A minibinder against a DsrE family protein

The target is a DsrE family protein from Pseudomonadota: MRFFLATILTVSLPAFALAGPADFKTGPIIDGFGPVATVAEAQTLPETAHFKVAFDTAKGSDGDALNRTLESAARFINMHGAAGVKSGNIDVAVVIHGGAAFDLLSTEAHKARRDGADNPNIVLIDALTDAGVHIMLCGQTAAYRDITKAELLPHVEMALSAMTAHAQLQQSGYTLNPF

The starting binder has 77 residues: MTEEEEKYIKEMRKRADNLVDEHEKAILDPEKREEIRKKFLALLLEIALKAEELDSEDLYQRYLEVEKDYYDSFFIH

In silico complex, binder last:
């Protein structure tokens, strides 16, 4: 069945008419993750801008999808890097608790606990920690779920609790970002 | 477990997942977070009562697993 003249408004052009999503690109700081758009009409950030933000999640990856909060951290870094903020002026922490704890497991530990499934977040977590992101597991969650530090990916930190991590971050000037 | 019980528990877990998402989105709203925690406790009770109604040891075990898998998302920080 061939397209009709009345389909001009729909099929071949919807993606181009909605070209907004195609304008999202990864980088310049985190390659391969955290796609962002340039916003030419946004207010210019001062050259001295310094961001200290903490993210929080208890929601783990859905299947083989990336953890949404880890993606938001990558997007925040790339967004401000692309806007001209120096990478040394972008301080990000991610506090993980609840079922999201499994996203921080080594390949072997993740397979043992998740029916042989690979952890989809390993490359993203490596990229985030290489960029200086503090990824912290709630130690109360770890105790509840019998997760040891040896089961965690390299450079993932074990905090006493999520409450402790957030208190220390706030006392150090981090603001909670609810996205 | 019967097919009907398997379908039931899958739906209950989907509801629990949605409550975790809602709880996270309400991070700056303590009254809403308390409301969501109460909904989770009600969900647990609903599963436990269904297991008792059906005299189902399998479904009761699933109720215990749901509690174990979700409790800390709402109550342990």

The site spans target loops and helices. The binder's first helix and the following loop lie against target Asp56, Thr57, Ala58, Lys59 and Leu176. Its third helix meets target Tyr144 and Arg145, and its tail reaches target Gln140, Ala162 and Met163.

All structures and effects on binding are computed, not measured. Each design substitutes binder residues in the parent sequence, the best design so far.

1. Lysine goes in place of Gln61 and tyrosine in place of Glu67, both in the third helix. Gln61 has no stable target contact, and Glu67 grazes target Tyr144. The pair leaves predicted affinity about as it is, and the parent stays. Lys61 finds no partner and Tyr67 still only grazes Tyr144, which probably explains the indifference. A new salt bridge from binder Asp21 to target Arg68 brings no evident benefit.

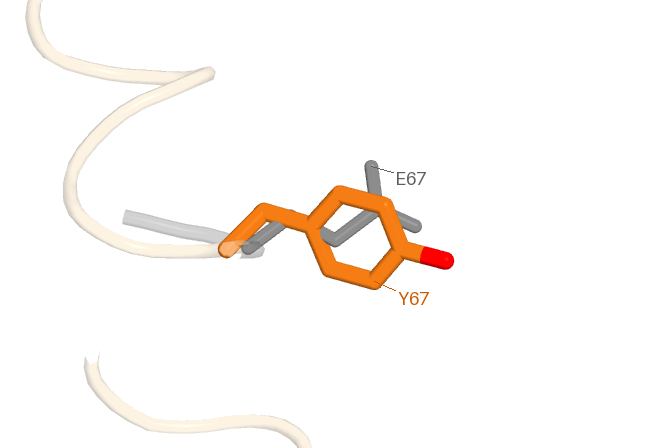
Tyrosine in place of Glu67, with no target residue near enough to draw; close-ups show old side chains gray, new ones orange and target residues blue. These views use one predicted model apiece and draw its polar contacts as dashes; some don't hold up in repeat predictions, and the text doesn't count them.

2. Lysine goes in place of Glu3 in the first helix, and valine in place of Ile36 in the second. Neither original residue steadily touches the target. The pair is predicted to weaken the interaction and is dropped. The binder can no longer be placed reliably, and direct contacts do not explain why.

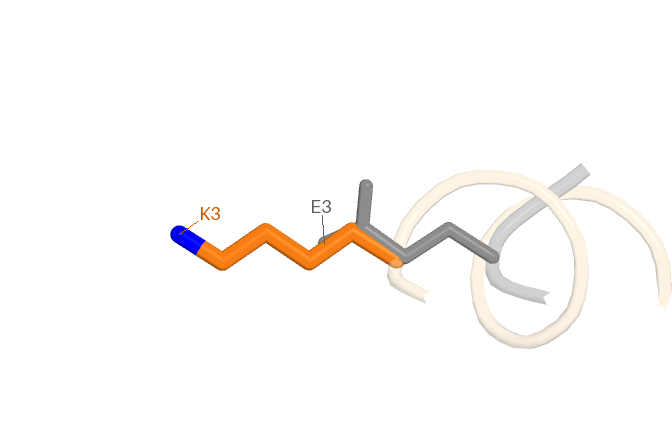
Lysine in place of Glu3, with no target residue near enough to draw.

3. This design has valine in place of Lys68, whose backbone hydrogen-bonds to target Tyr144, and tyrosine in place of Ile76, which rests on target Gln140 and Tyr144. Computed affinity declines relative to the parent sequence, which is retained. No dependable pose emerges. Valine may unsettle the third helix, or tyrosine may crowd the tail.

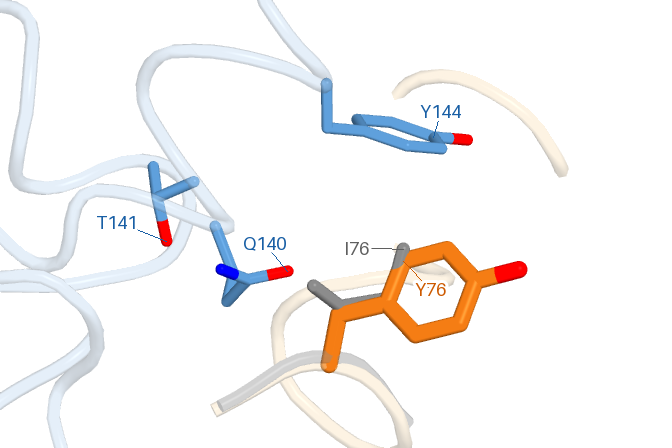
Tyrosine in place of Ile76, with target Gln140, Thr141 and Tyr144.

4. Aspartate goes in place of Glu67, at the fringe of target Tyr144, and valine in place of Asp72, which lies against that ring and forms a salt bridge with target Arg145. The result is a large predicted loss for binding, and neither is kept. The binder's placement becomes uncertain. Valine cannot pair with arginine, making position 72 the likelier cause, though it is not tested alone.

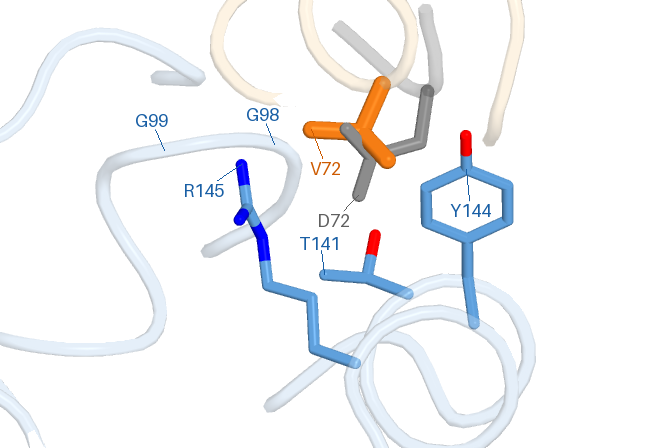
Valine in place of Asp72, with target Gly98, Gly99, Thr141, Tyr144 and Arg145.

5. Histidine goes in place of Glu24 and tyrosine in place of Ser73. Glu24, in the first helix, hydrogen-bonds to target Thr57 and the Lys59 backbone, while Ser73 skims target Ala58, Gly98, Gly99 and Arg145. The binder is predicted to hold the target less firmly, so the parent stands. There is no trustworthy pose to inspect. Histidine may be a poor stand-in for a carboxylate, or tyrosine too bulky beside the glycines.

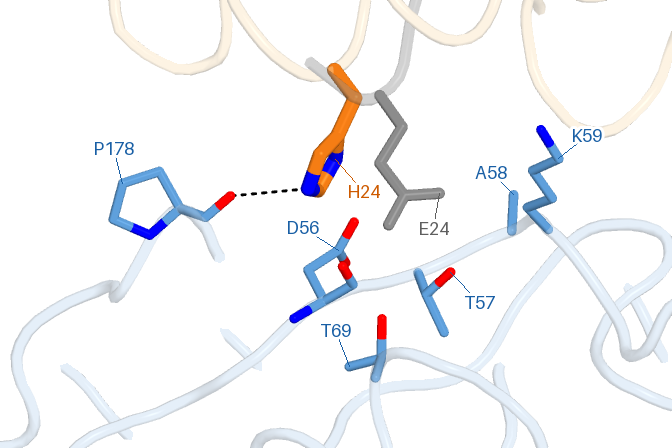
Histidine in place of Glu24, with target Asp56, Thr57, Ala58 and Lys59.

6. Serine goes in place of Thr2, which has no lasting target contact, and tyrosine in place of Lys68, whose backbone bonds to target Tyr144. The modelled interaction is essentially unaffected, and neither is adopted. Ser2 stays free, while Tyr68 keeps the bond and adds packing against Tyr144. A backbone bond needs no particular side chain, which may explain the tolerance.

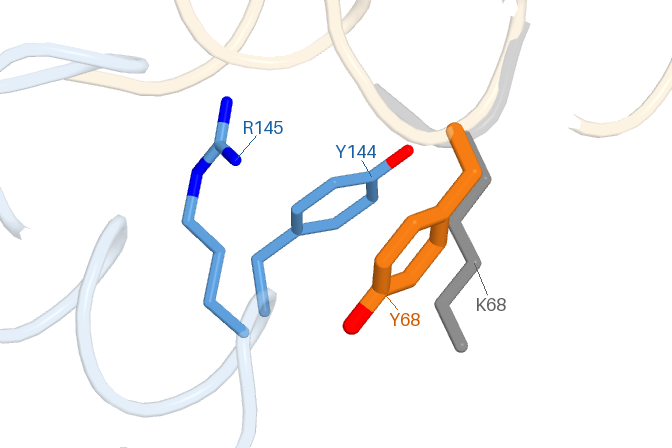
Tyrosine in place of Lys68, with target Tyr144 and Arg145.

7. This design has phenylalanine in place of Leu28, a loop residue brushing target Leu176, and isoleucine in place of Glu57, a third-helix residue outside the interface. Predicted affinity stays much as it is, and the parent remains. Phe28 settles against target Leu176 and Pro178, while Ile57 makes no steady contact. More nonpolar contact at this patch is apparently not enough for a gain.

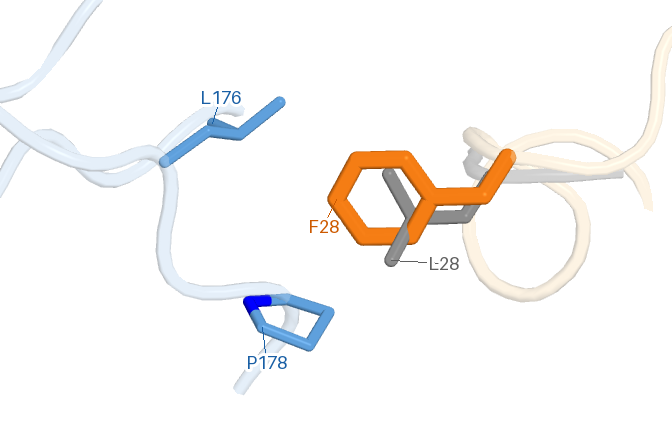
Phenylalanine in place of Leu28, with target Leu176 and Pro178.

8. Tyrosine goes in place of both Asp17, which grazes target Lys59 from the first helix, and the terminal His77, which makes backbone-to-backbone hydrogen bonds with target Ala162 and Met163. The pair strengthens the predicted interaction, and this design becomes the parent sequence. Tyr17 lies along Lys59 and bonds to the target Gly60 backbone. Tyr77 rests against target His97 and Met163, and binder Ser73 gains a hydrogen bond to the target Gly99 backbone. Either ring could help by burying more surface.

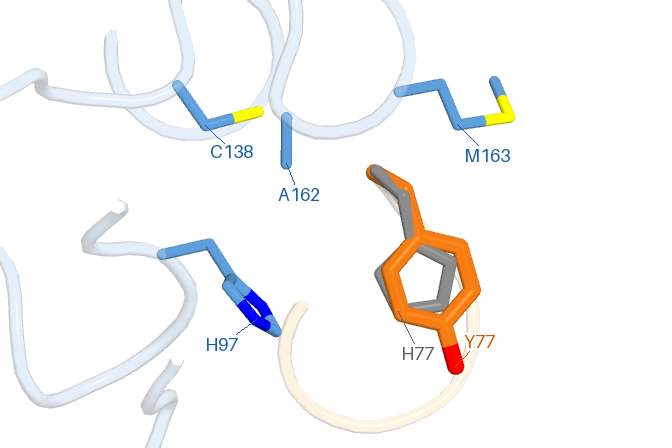
Tyrosine in place of His77, with target His97, Cys138, Ala162 and Met163.

9. Aspartate goes in place of both Tyr17, which contacts target Lys59 and Gly60, and Glu24, which hydrogen-bonds to target Thr57 and the Ala58 and Lys59 backbone. Computed affinity improves over the parent sequence, and both are carried forward. Asp24 keeps those bonds with a shorter side chain, and binder Ile27 and Leu28 now reach target Pro178. The shorter reach may seat the binder more closely. The gain comes despite Asp17 and Asp24 lying near the like charges of target Asp62 and Asp56, respectively, and despite binder Asp21 losing a salt bridge to Lys59.

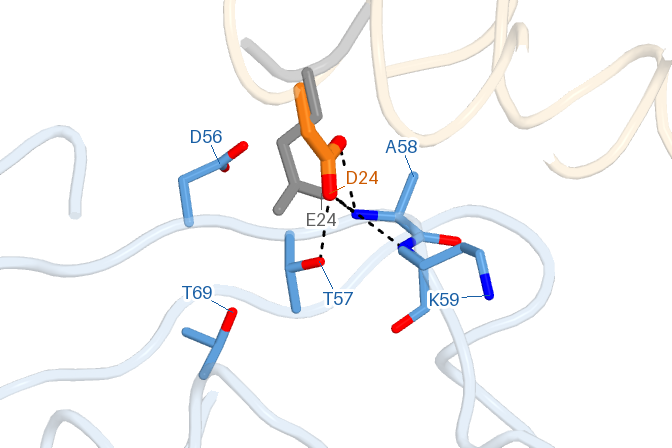
Aspartate in place of Glu24, with target Asp56, Thr57, Ala58 and Lys59.

10. Asparagine goes in place of Asp24, which bonds to the target's Thr57 to Lys59 stretch, and leucine in place of Glu67, which skims target Tyr144. This is a predicted loss for binding, and both are discarded. Leu67 remains peripheral. Asn24 removes the like-charge pairing with target Asp56 but loses the bond to the Lys59 backbone, although the backbone of binder Asp17 gains one to Lys59. A carboxylate, with two accepting oxygens, probably suits this site better than an amide.

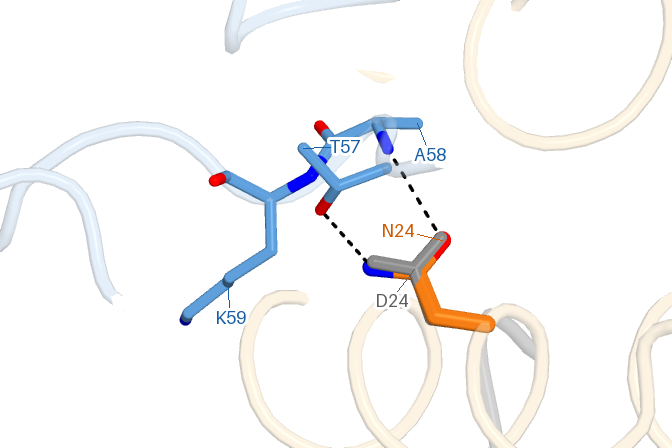
Asparagine in place of Asp24, with target Thr57, Ala58 and Lys59.

11. This design has leucine in place of Asp21, a first-helix residue resting on target Lys59, and glutamine in place of Glu67, beside target Tyr144. The binder is predicted to hold the target more firmly, and both join the parent sequence. Leu21 lies against target Arg68, binder Asp17 now rests on Lys59, and Gln67 still only brushes Tyr144. Leucine covering the arginine's hydrocarbon stem is a plausible cause, though removing two negative charges may also matter.

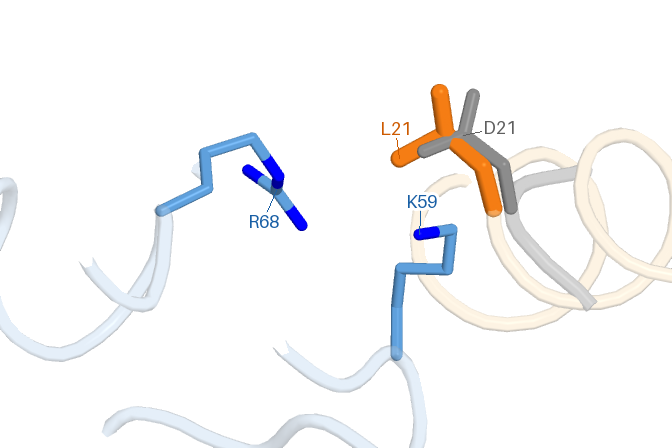
Leucine in place of Asp21, with target Lys59 and Arg68.

12. Alanine goes in place of Asp24, the hydrogen-bond partner of target Thr57, Ala58 and Lys59, and methionine in place of Leu28, which covers target Leu176 and Pro178. The modelled interaction suffers greatly, and the parent is kept. No reliable arrangement of the complex results. Alanine's methyl group cannot accept hydrogen bonds, which is the likelier explanation, but methionine may contribute.

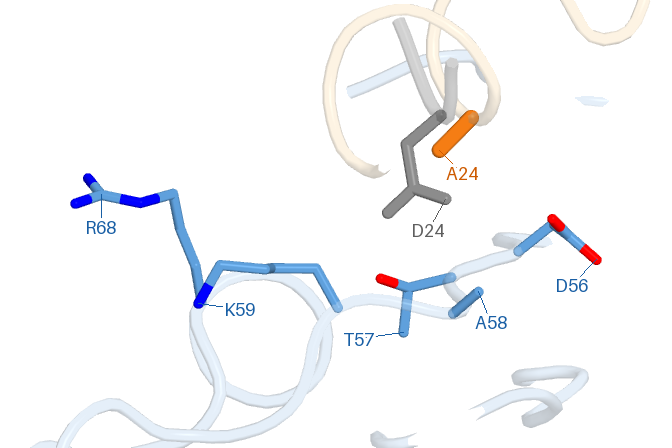
Alanine in place of Asp24, with target Asp56, Thr57, Ala58, Lys59 and Arg68.

13. Leucine goes in place of Lys68, whose backbone bonds to target Tyr144, and serine in place of Asp72, which touches target Gly98 and Tyr144 and pairs with Arg145. The change sharply weakens predicted affinity and is dropped. Leu68 lacks the backbone bond, and Ser72 still touches Tyr144 but forms no salt bridge. Binder Asp69 trades its backbone bond to Arg145 for a salt bridge, apparently without compensating. Like design 4, this suggests a need for charge at position 72.

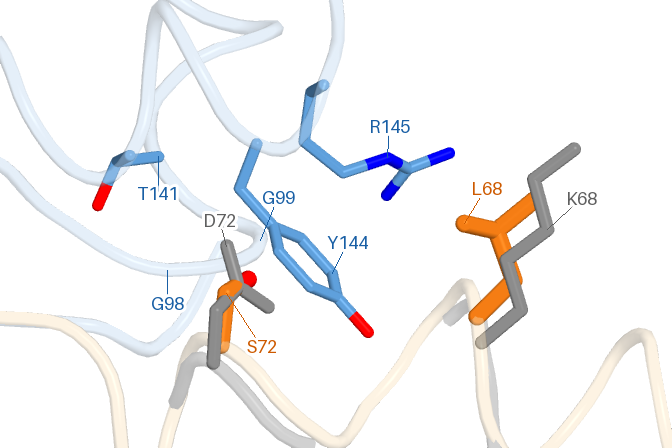
Serine in place of Asp72 and leucine in place of Lys68, with target Gly98, Gly99, Thr141, Tyr144 and Arg145.

14. Glutamate goes in place of Asp24, bonded to target Thr57, Ala58 and Lys59, and histidine in place of Tyr77, which rests on target His97 and bonds to the Ala162 and Met163 backbone. Computed affinity falls far below that of the parent sequence, which stays. Glu24 holds only Thr57, and His77 keeps the backbone bonds but leaves His97. Binder Leu28 and Ser73 lose target Pro178 and Gly99, respectively. Either reversion could be loosening the fit.

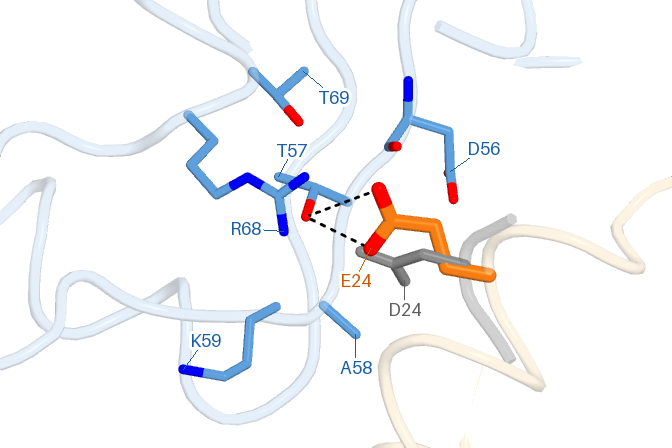
Glutamate in place of Asp24, with target Asp56, Thr57, Ala58 and Lys59.

15. Glutamate again goes in place of Asp24, at the target's Thr57 to Lys59 stretch, now with methionine in place of Tyr71, which leans on target Tyr144 from the third helix. This is a large predicted loss for binding, and neither is kept. Glu24 again holds only Thr57, and Met71 scarcely reaches Tyr144. Contacts with target Pro178 and Gly99 lapse, although binder Tyr77 gains packing on target Met163. The resemblance to design 14 suggests that glutamate is too long, but the missing ring may also count.

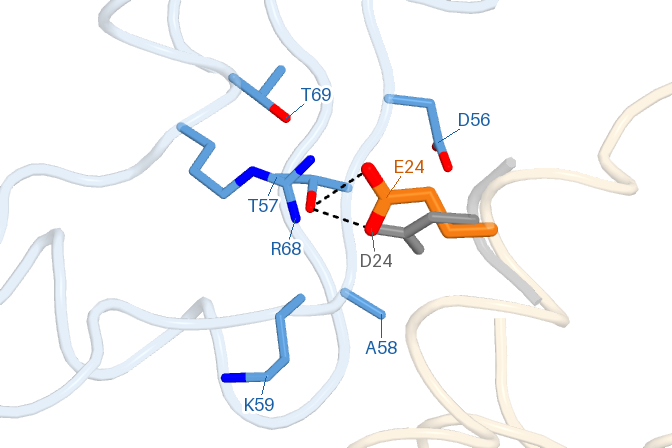
Glutamate in place of Asp24, with target Asp56, Thr57, Ala58, Lys59 and Arg68.

The best overall is design 11, predicted to bind far better than the start. It differs by Leu21, Asp24, Gln67 and Tyr77: MTEEEEKYIKEMRKRADNLVLEHDKAILDPEKREEIRKKFLALLLEIALKAEELDSEDLYQRYLEVQKDYYDSFFIY

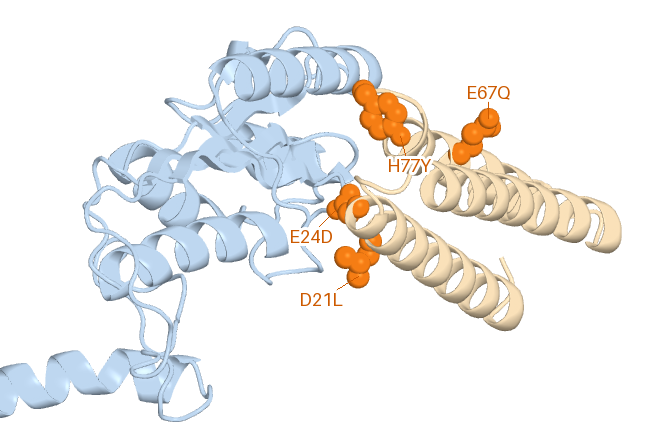
The final complex, with the target pale blue, the binder pale orange and side chains that differ from the start as orange spheres.

The predictions favor two short carboxylates on the binder: Asp24, accepting hydrogen bonds from target Thr57 and the Ala58 and Lys59 backbone, and Asp72, pairing with target Arg145. Around them, they favor nonpolar side chains at binder positions 20 and 21 against target Ala58, Lys59 and Arg68, and at 27 and 28 against target Leu176 and Pro178. Binder Tyr71 and Ile76 cover target Tyr144, the small Ser73 bonds to target Gly99, and an aromatic ring at 77 meets target His97.

Because the substitutions come in pairs, each individual preference is an inference. The predictions argue most consistently against lengthening or neutralizing binder Asp24, even to relieve a nearby like charge, and against removing the charge of Asp72. Adding aromatic bulk at binder positions 28, 67 or 68 brings no evident predicted gain.